# Fitting a minibinder around a loop tryptophan

A tryptophan on a loop is the landmark of this site on a histidine phosphatase family protein from a Saprospiraceae bacterium. Near it lies a cluster of arginines and histidines. The binder is a helical protein of 87 residues. All structures and binding effects here are computed predictions, not measurements.

Target sequence: MQKLIFVVRHAKSSWESPLKDLDRPLNDRGIRTAPIMAALFKDLILGPTLVISSPANRAFSTAKVFHAECQLEEPIKVVNDLYFGDEESYLESIRKVADKFRTVALFGHNPKVEDFSARVVNGYTGNVPTCAIMSFISEVNEWKEVDWSTIQYNKHYFPKELE

Starting binder: GEDDREMNEEDRIWLAIVIINAQLLLDEIQASVDENPDNGAFRELYEQAKQLLEELKQTDRSRDEVEDIEDELDDVFEHYQYYLNNQ

Computed backbone of the complex, before any changes:
Amino acid sequence: MQKLIFVVRHAKSSWESPLKDLDRPLNDRGIRTAPIMAALFKDLILGPTLVISSPANRAFSTAKVFHAECQLEEPIKVVNDLYFGDEESYLESIRKVADKFRTVALFGHNPKVEDFSARVVNGYTGNVPTCAIMSFISEVNEWKEVDWSTIQYNKHYFPKELE
Amino acid sequence: GEDDREMNEEDRIWLAIVIINAQLLLDEIQASVDENPDNGAFRELYEQAKQLLEELKQTDRSRDEVEDIEDELDDVFEHYQYYLNNQ
């Protein structure tokens, strides 16, 4: 069964405030860009969808916009290791998704989003800009069967390409 | 467009704050370079942050150009945090 995986880098964030990094909010461009990318995301998802986010304000704020746009019923799941861990933490989160979901979207940070992409596409060296949606597919029966060898790159969606 | 307009007083205050916070990031990375002289990743991030700070200090930048630099600062910071947490 085809499972859809999206890995999204948070929208543009403010450097104006001396807040703790976890608390840094989206900046004005991030606030304008997130709804645009959320509208695109709504057209990309299939079936029941789980949203997973890092605890960082900028990631969770981005995830909330996507979640609301898609009118998802399942609450956003916060996973600390999308902020503190590495790309293996993203895979581990995917493997724990309940099988009732067909789509998962993870909202996180570079370089982990870039490293996730590089594990799937050998030699991937492209930058992943803020609010980029990286799209992947895995043909497995259960989420726990997802592994680096089962994930296929599909497409990327960058804000600059849509504005 | 609107984003290309001359910076007003509010924009200059905003930019001054961004510069202060970029300098704080640069100082933090410098401390990590000093404590981890064998880690080339910290040195590369230091040089990137230094260049971005120099770009912020250039005259005649538009608001859009500053926001692009903020995005690059965010990328430097996120890479820095990754290396700091996984060294």

Binder helices 1 and 3 both meet the target's W15, and helix 3 also runs past the basic cluster. Every substitution is in the binder, and each mutant is made from the parent, meaning the best design so far.

## Helix 3 and the target's arginines

How does binding shift, if at all, with L73→E, D74→V and H79→M? Binder L73 rests against target W15, D74 forms a salt bridge with target R24, and H79 touches target P111.

Predicted binding shifts downward, so the parent stays. The mutant cannot be placed reliably on the target. A charge beside the tryptophan ring may be unfavorable, but the substitutions cannot be judged separately.

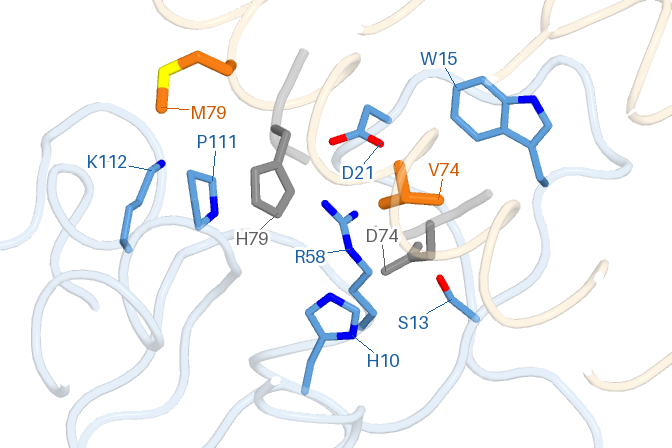
D74→V and H79→M, with old side chains gray, new ones orange, and target residues including W15 and P111 blue. Here and below, any dashes link polar atoms that lie close in one sampled model; a bond that most other predictions lack is treated as absent in the text.

Briefly, how do E67→F, D68→M and D74→L affect binding? Binder E67 and D68 pair with target R29, and D74 with target R24.

They impair it in the prediction and are dropped. No dependable bound arrangement emerges. Replacing so much negative charge with hydrophobic bulk probably suits this basic surface poorly.

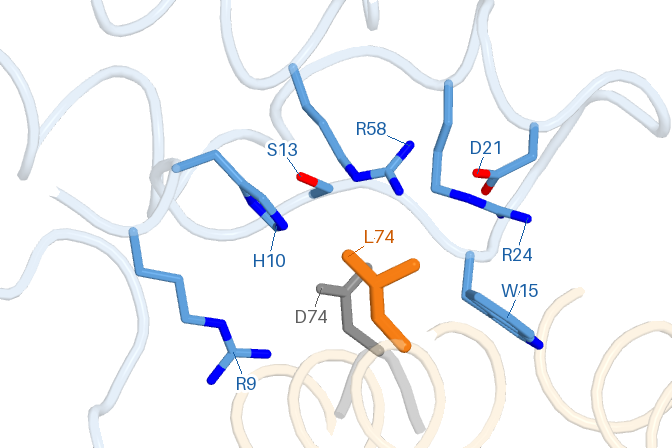
D74→L beside target H10, S13, W15 and R24.

Is binding gained or reduced with R63→F, D75→N and E78→K? Binder R63 grazes target D28, and D75 bonds to target R9 and N110. Binder E78 pairs with target R9 and R58 and hydrogen-bonds to H10, H109 and the N110 backbone.

Predicted binding is reduced, and the parent stands. The mutant's position is uncertain, but a lysine facing arginines is a plausible source of repulsion.

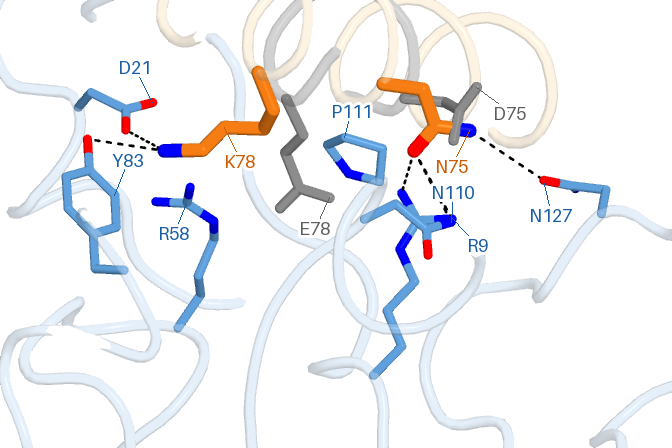
E78→K and D75→N near target R9, R58 and N110.

## Beside the tryptophan

What do F77→S and E78→K do to the strength of the complex? Binder F77 lies against target W15 and D21, while its neighbor E78 reaches into the basic cluster.

They are predicted to weaken it, and neither is kept. With no trustworthy placement to inspect, lost packing and the reversed charge both remain possible causes.

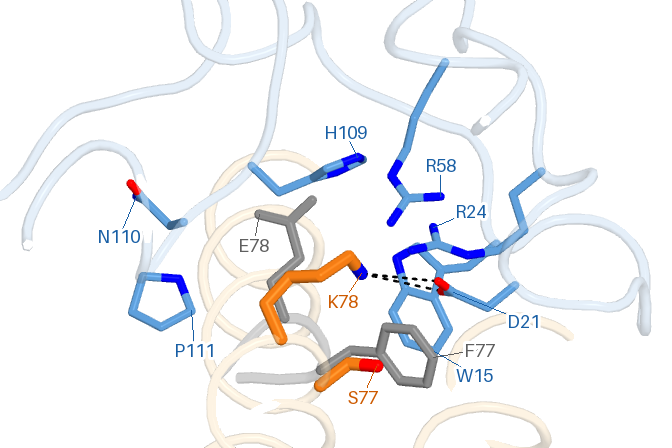
E78→K and F77→S near target W15, D21, R58 and H109.

What does F77→M alone do to the interaction? It replaces the ring that meets target W15 and D21.

It tightens the modelled interaction and becomes the parent. Methionine keeps the W15 contact, although D21 drops away in this model. Binder N21 also loses its bond to the target's E16 backbone, and binder Y82 leaves target K112. These losses do not explain the gain; perhaps a flexible side chain fits more easily here.

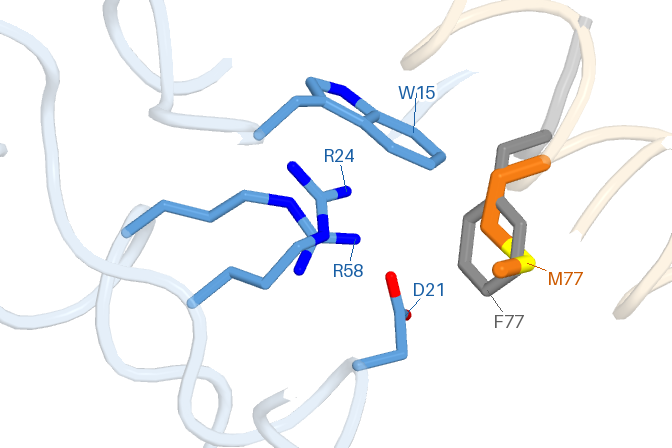
F77→M with target W15, D21, R24 and R58.

E70→K: keep or toss? Binder E70 lies against target W15 and hydrogen-bonds to its backbone and to target N27.

Toss; predicted binding worsens sharply, and the mutant finds no convincing position. Lysine's side chain cannot accept hydrogen bonds as glutamate's does, so it likely disrupts the hold on this loop.

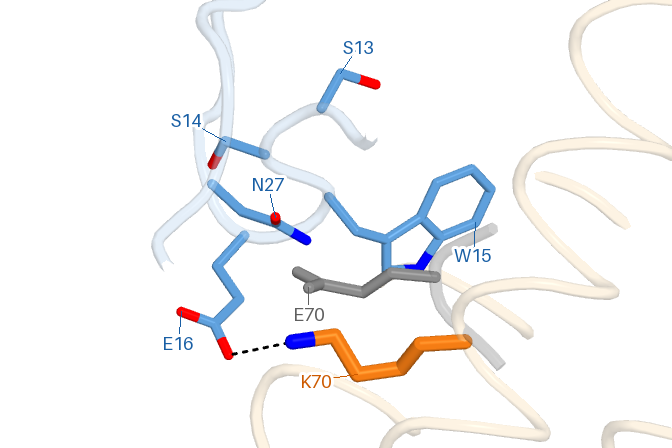
E70→K beside target S14, W15 and N27.

## Around the rim

Does binding shift with E67→L and D68→E? In this parent, E67 touches target R29 but sits near the like charge of target D28, and binder D68 pairs with R29.

It shifts upward in the prediction, and both carry forward. L67 still touches R29, and E68 preserves the salt bridge. Binder D3 now pairs with target R32, while binder Y82 and N85 meet target K112 and F84, respectively. Relief of repulsion may contribute, though neither substitution is tested alone.

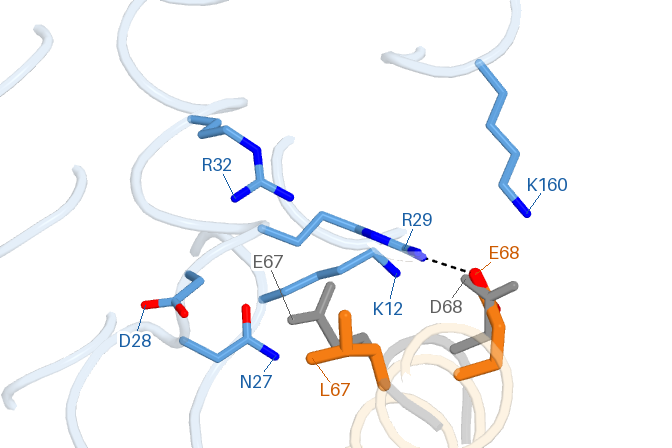
E67→L and D68→E near target K12, D28, R29 and R32.

In brief, what does L24→Q mean for binding? Binder L24, on helix 1, leans on target L19.

No notable effect is predicted, and the parent is retained. Glutamine makes no lasting contact, binder D71 gains packing against target K12, and binder N85 leaves target F84. The leucine contact appears dispensable.

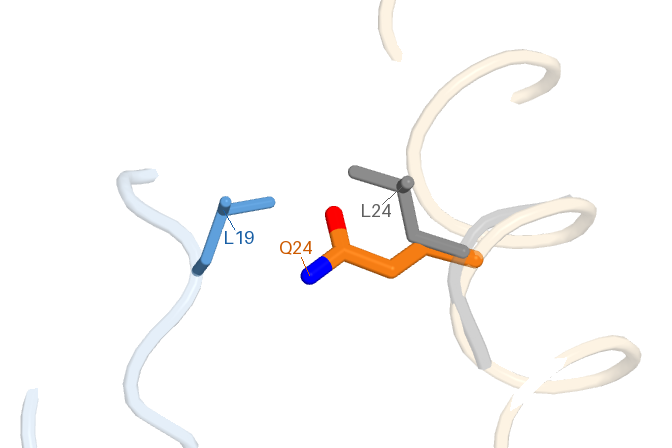
L24→Q beside target L19.

Do E68→D, M77→F and N86→Q gain or reduce binding? Binder E68 pairs with target R29, M77 now touches target W15 and D21, and N86 brushes target F84, G85 and D86.

Predicted binding is greatly reduced, so all are discarded. D68 and F77 keep the same partners, while Q86 has no stable one. Binder D74 trades a hydrogen bond to target W15 for a salt bridge with target R9, among other shifts. The contacts hardly explain so large a fall, although the mutant does undo the earlier favorable methionine.

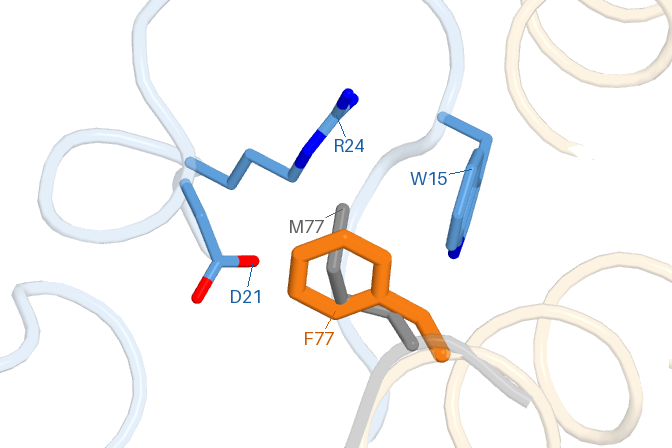
M77→F with target W15, D21 and R24.

What happens to the strength of the complex with A22→V, D75→T and H79→Y? Binder A22 has no regular partner, D75 pairs with target R9, and H79 rests on target P111.

The modelled complex strengthens, making this the parent. T75 hydrogen-bonds to R9, and Y79 keeps P111 while adding a hydrogen bond to target E114. V22 makes no consistent contact. Tyrosine's longer reach may help offset binder E78 losing its bonds to target R58 and H109, but the credit belongs to the set.

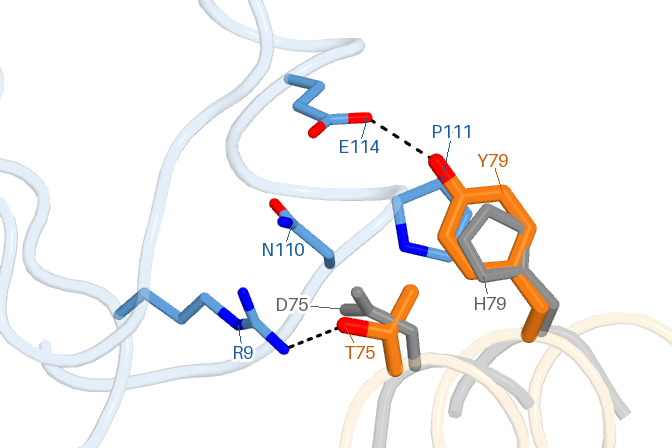
H79→Y and D75→T with target R9, N110, P111 and E114.

## The tryptophan loop and its neighboring helix

How does the interaction respond to I17→T, E70→D and Y79→F? Binder I17 touches target E16, E70 holds target S14, W15 and N27, and Y79 meets target P111 and E114.

It loosens greatly in the prediction, and the parent remains. No reliable complex is obtained. Aspartate may be too short for glutamate's hydrogen bonds, phenylalanine lacks tyrosine's hydroxyl, and threonine offers less packing surface; any of these could matter.

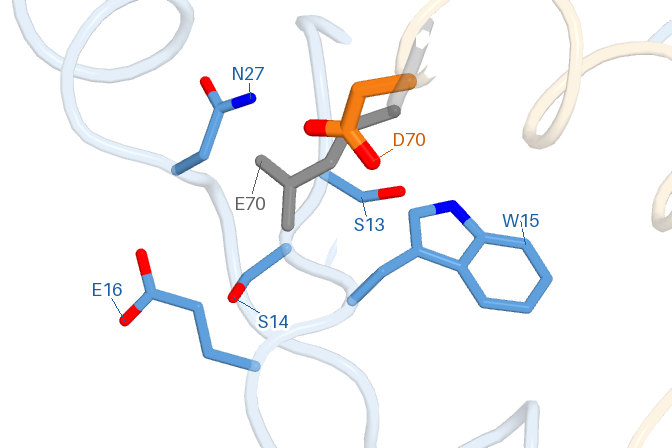
E70→D beside target S14, W15 and N27.

Keep or toss D3→E? Binder D3, in a loop, forms salt bridges with target R29 and R32.

Either; predicted binding is about the same, and the parent keeps D3. Glutamate holds no persistent contact, suggesting that these peripheral salt bridges contribute little.

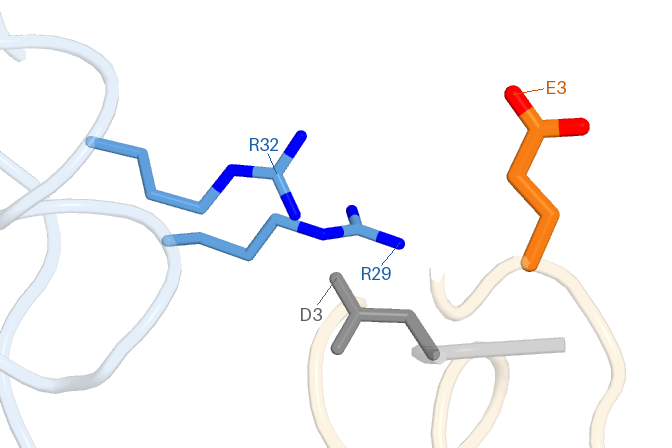
D3→E with target R29 and R32.

Which way, if any, does binding shift with E70→Y and E78→H? Binder E70 grips the tryptophan loop, and E78 engages target R9, H10, H109 and N110.

Computed binding shifts downward, and the mutant is set aside. Y70 lies against target K12 and W15 without the old hydrogen bonds. H78 touches target Y83 and H109 and bonds to the Y83 backbone, but has no salt bridge to R9. The new contacts apparently cannot replace the glutamates' polar network.

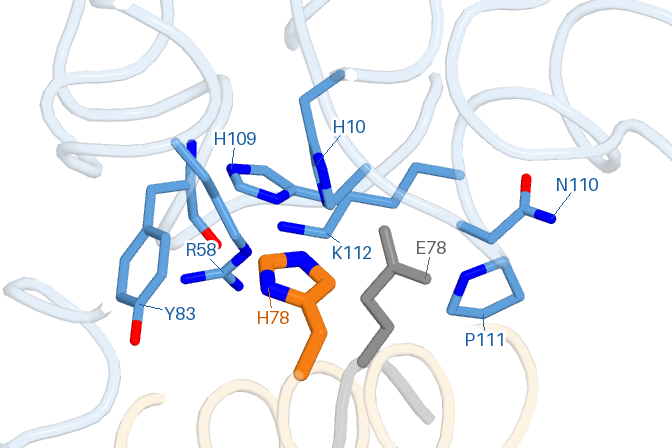
E78→H near target H10, Y83, H109 and N110.

In short, how does binding fare with E70→L, L73→N and Y82→F? Binder E70 bonds to the tryptophan loop, L73 touches target W15, and Y82 contacts target D86, P111 and K112.

It is predicted to suffer badly, so nothing carries forward. The binder's placement is unresolved. Leucine cannot make glutamate's side-chain bonds, and asparagine probably covers the tryptophan poorly, though the missing hydroxyl may also count.

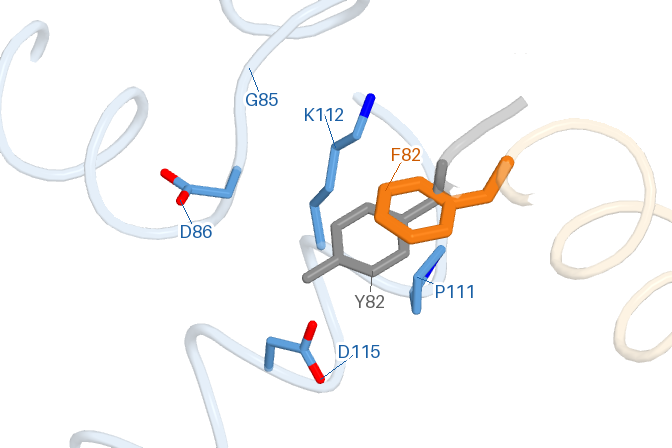
Y82→F near target D86, P111 and K112.

## The histidine cluster

Is binding gained or reduced with L53→I, E55→Q and D74→G? Binder L53 and E55, on helix 2, have no stable target partners. Binder D74 touches target H10, hydrogen-bonds to S13 and W15, and pairs with R24.

Binding is gained in the prediction, and this mutant becomes the parent. I53 and Q55 remain unengaged, and G74 only skims target S13, W15 and R24. Binder N21, V22 and D71 gain packing against target P18, W15 and T130, respectively, while binder I17 leaves target E16. Removing a side chain may let the helices settle better, but an effect from helix 2 cannot be excluded.

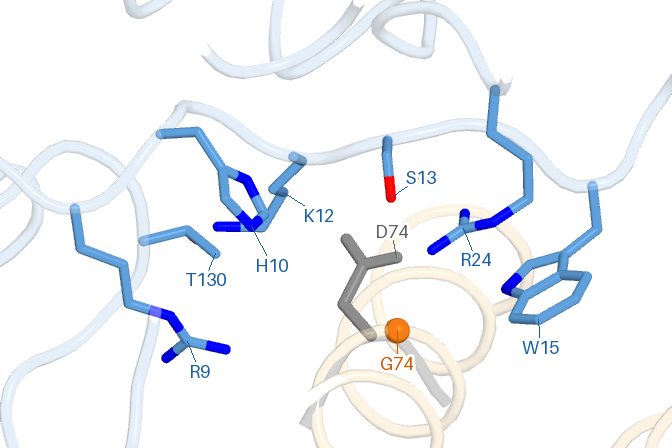
D74→G near target H10, S13, W15 and R24.

What do M77→L and E78→S do to the strength of the complex? Binder M77 rests against target W15 and D21, and E78 bonds to target R9, H10 and N110.

They are predicted to weaken it severely, and the parent stays. The model gives no firm binding position. Serine lacks glutamate's reach and charge, and branched leucine may fit less well than methionine.

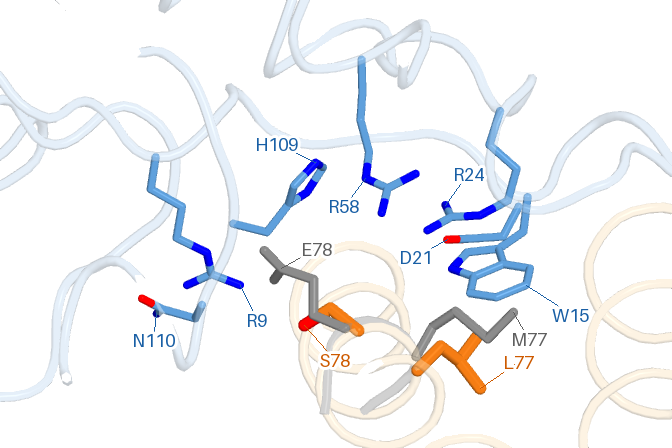
E78→S and M77→L, laid onto the parent's pose, near target R9, W15, D21 and H109.

## What this target wants

The best design overall has far better predicted binding than the start. It carries A22→V, L53→I, E55→Q, E67→L, D68→E, D74→G, D75→T, F77→M and H79→Y.

Final binder: GEDDREMNEEDRIWLAIVIINVQLLLDEIQASVDENPDNGAFRELYEQAKQLIEQLKQTDRSRDEVLEIEDELGTVMEYYQYYLNNQ

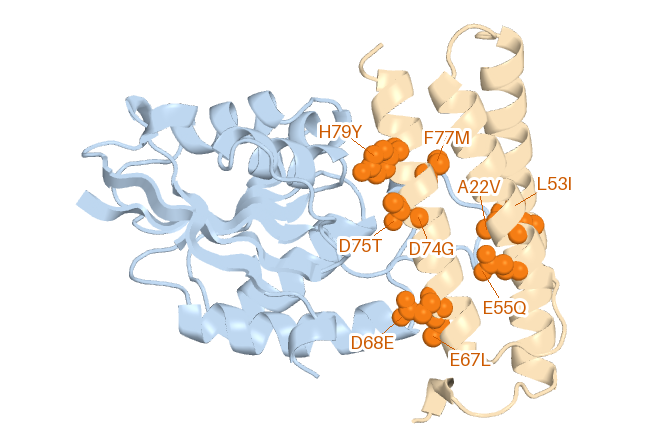
The whole final complex, with the target pale blue, the binder pale orange, and side chains that differ from the start as orange spheres.

The predictions favor a hydrophobic cradle for target W15, built from binder V18, V22, L25, L73 and M77, with methionine preferred to phenylalanine at 77. They also favor glutamate at binder position 70, bonding to the tryptophan loop, and at 78, reaching target R9 and H10. Every mutant replacing either glutamate has weaker predicted binding, although only position 70 is tested alone.

Grouped substitutions support binder L67 near target D28, E68 facing basic residues, a tiny G74, T75 bonding to target R9, and Y79 spanning target P111 and E114. Binder positions 3 and 24 seem tolerant. The predictions argue against lysine at 70 or 78, polar replacements at 73 or 77, and trading several of helix 3's acids for hydrophobic bulk at once.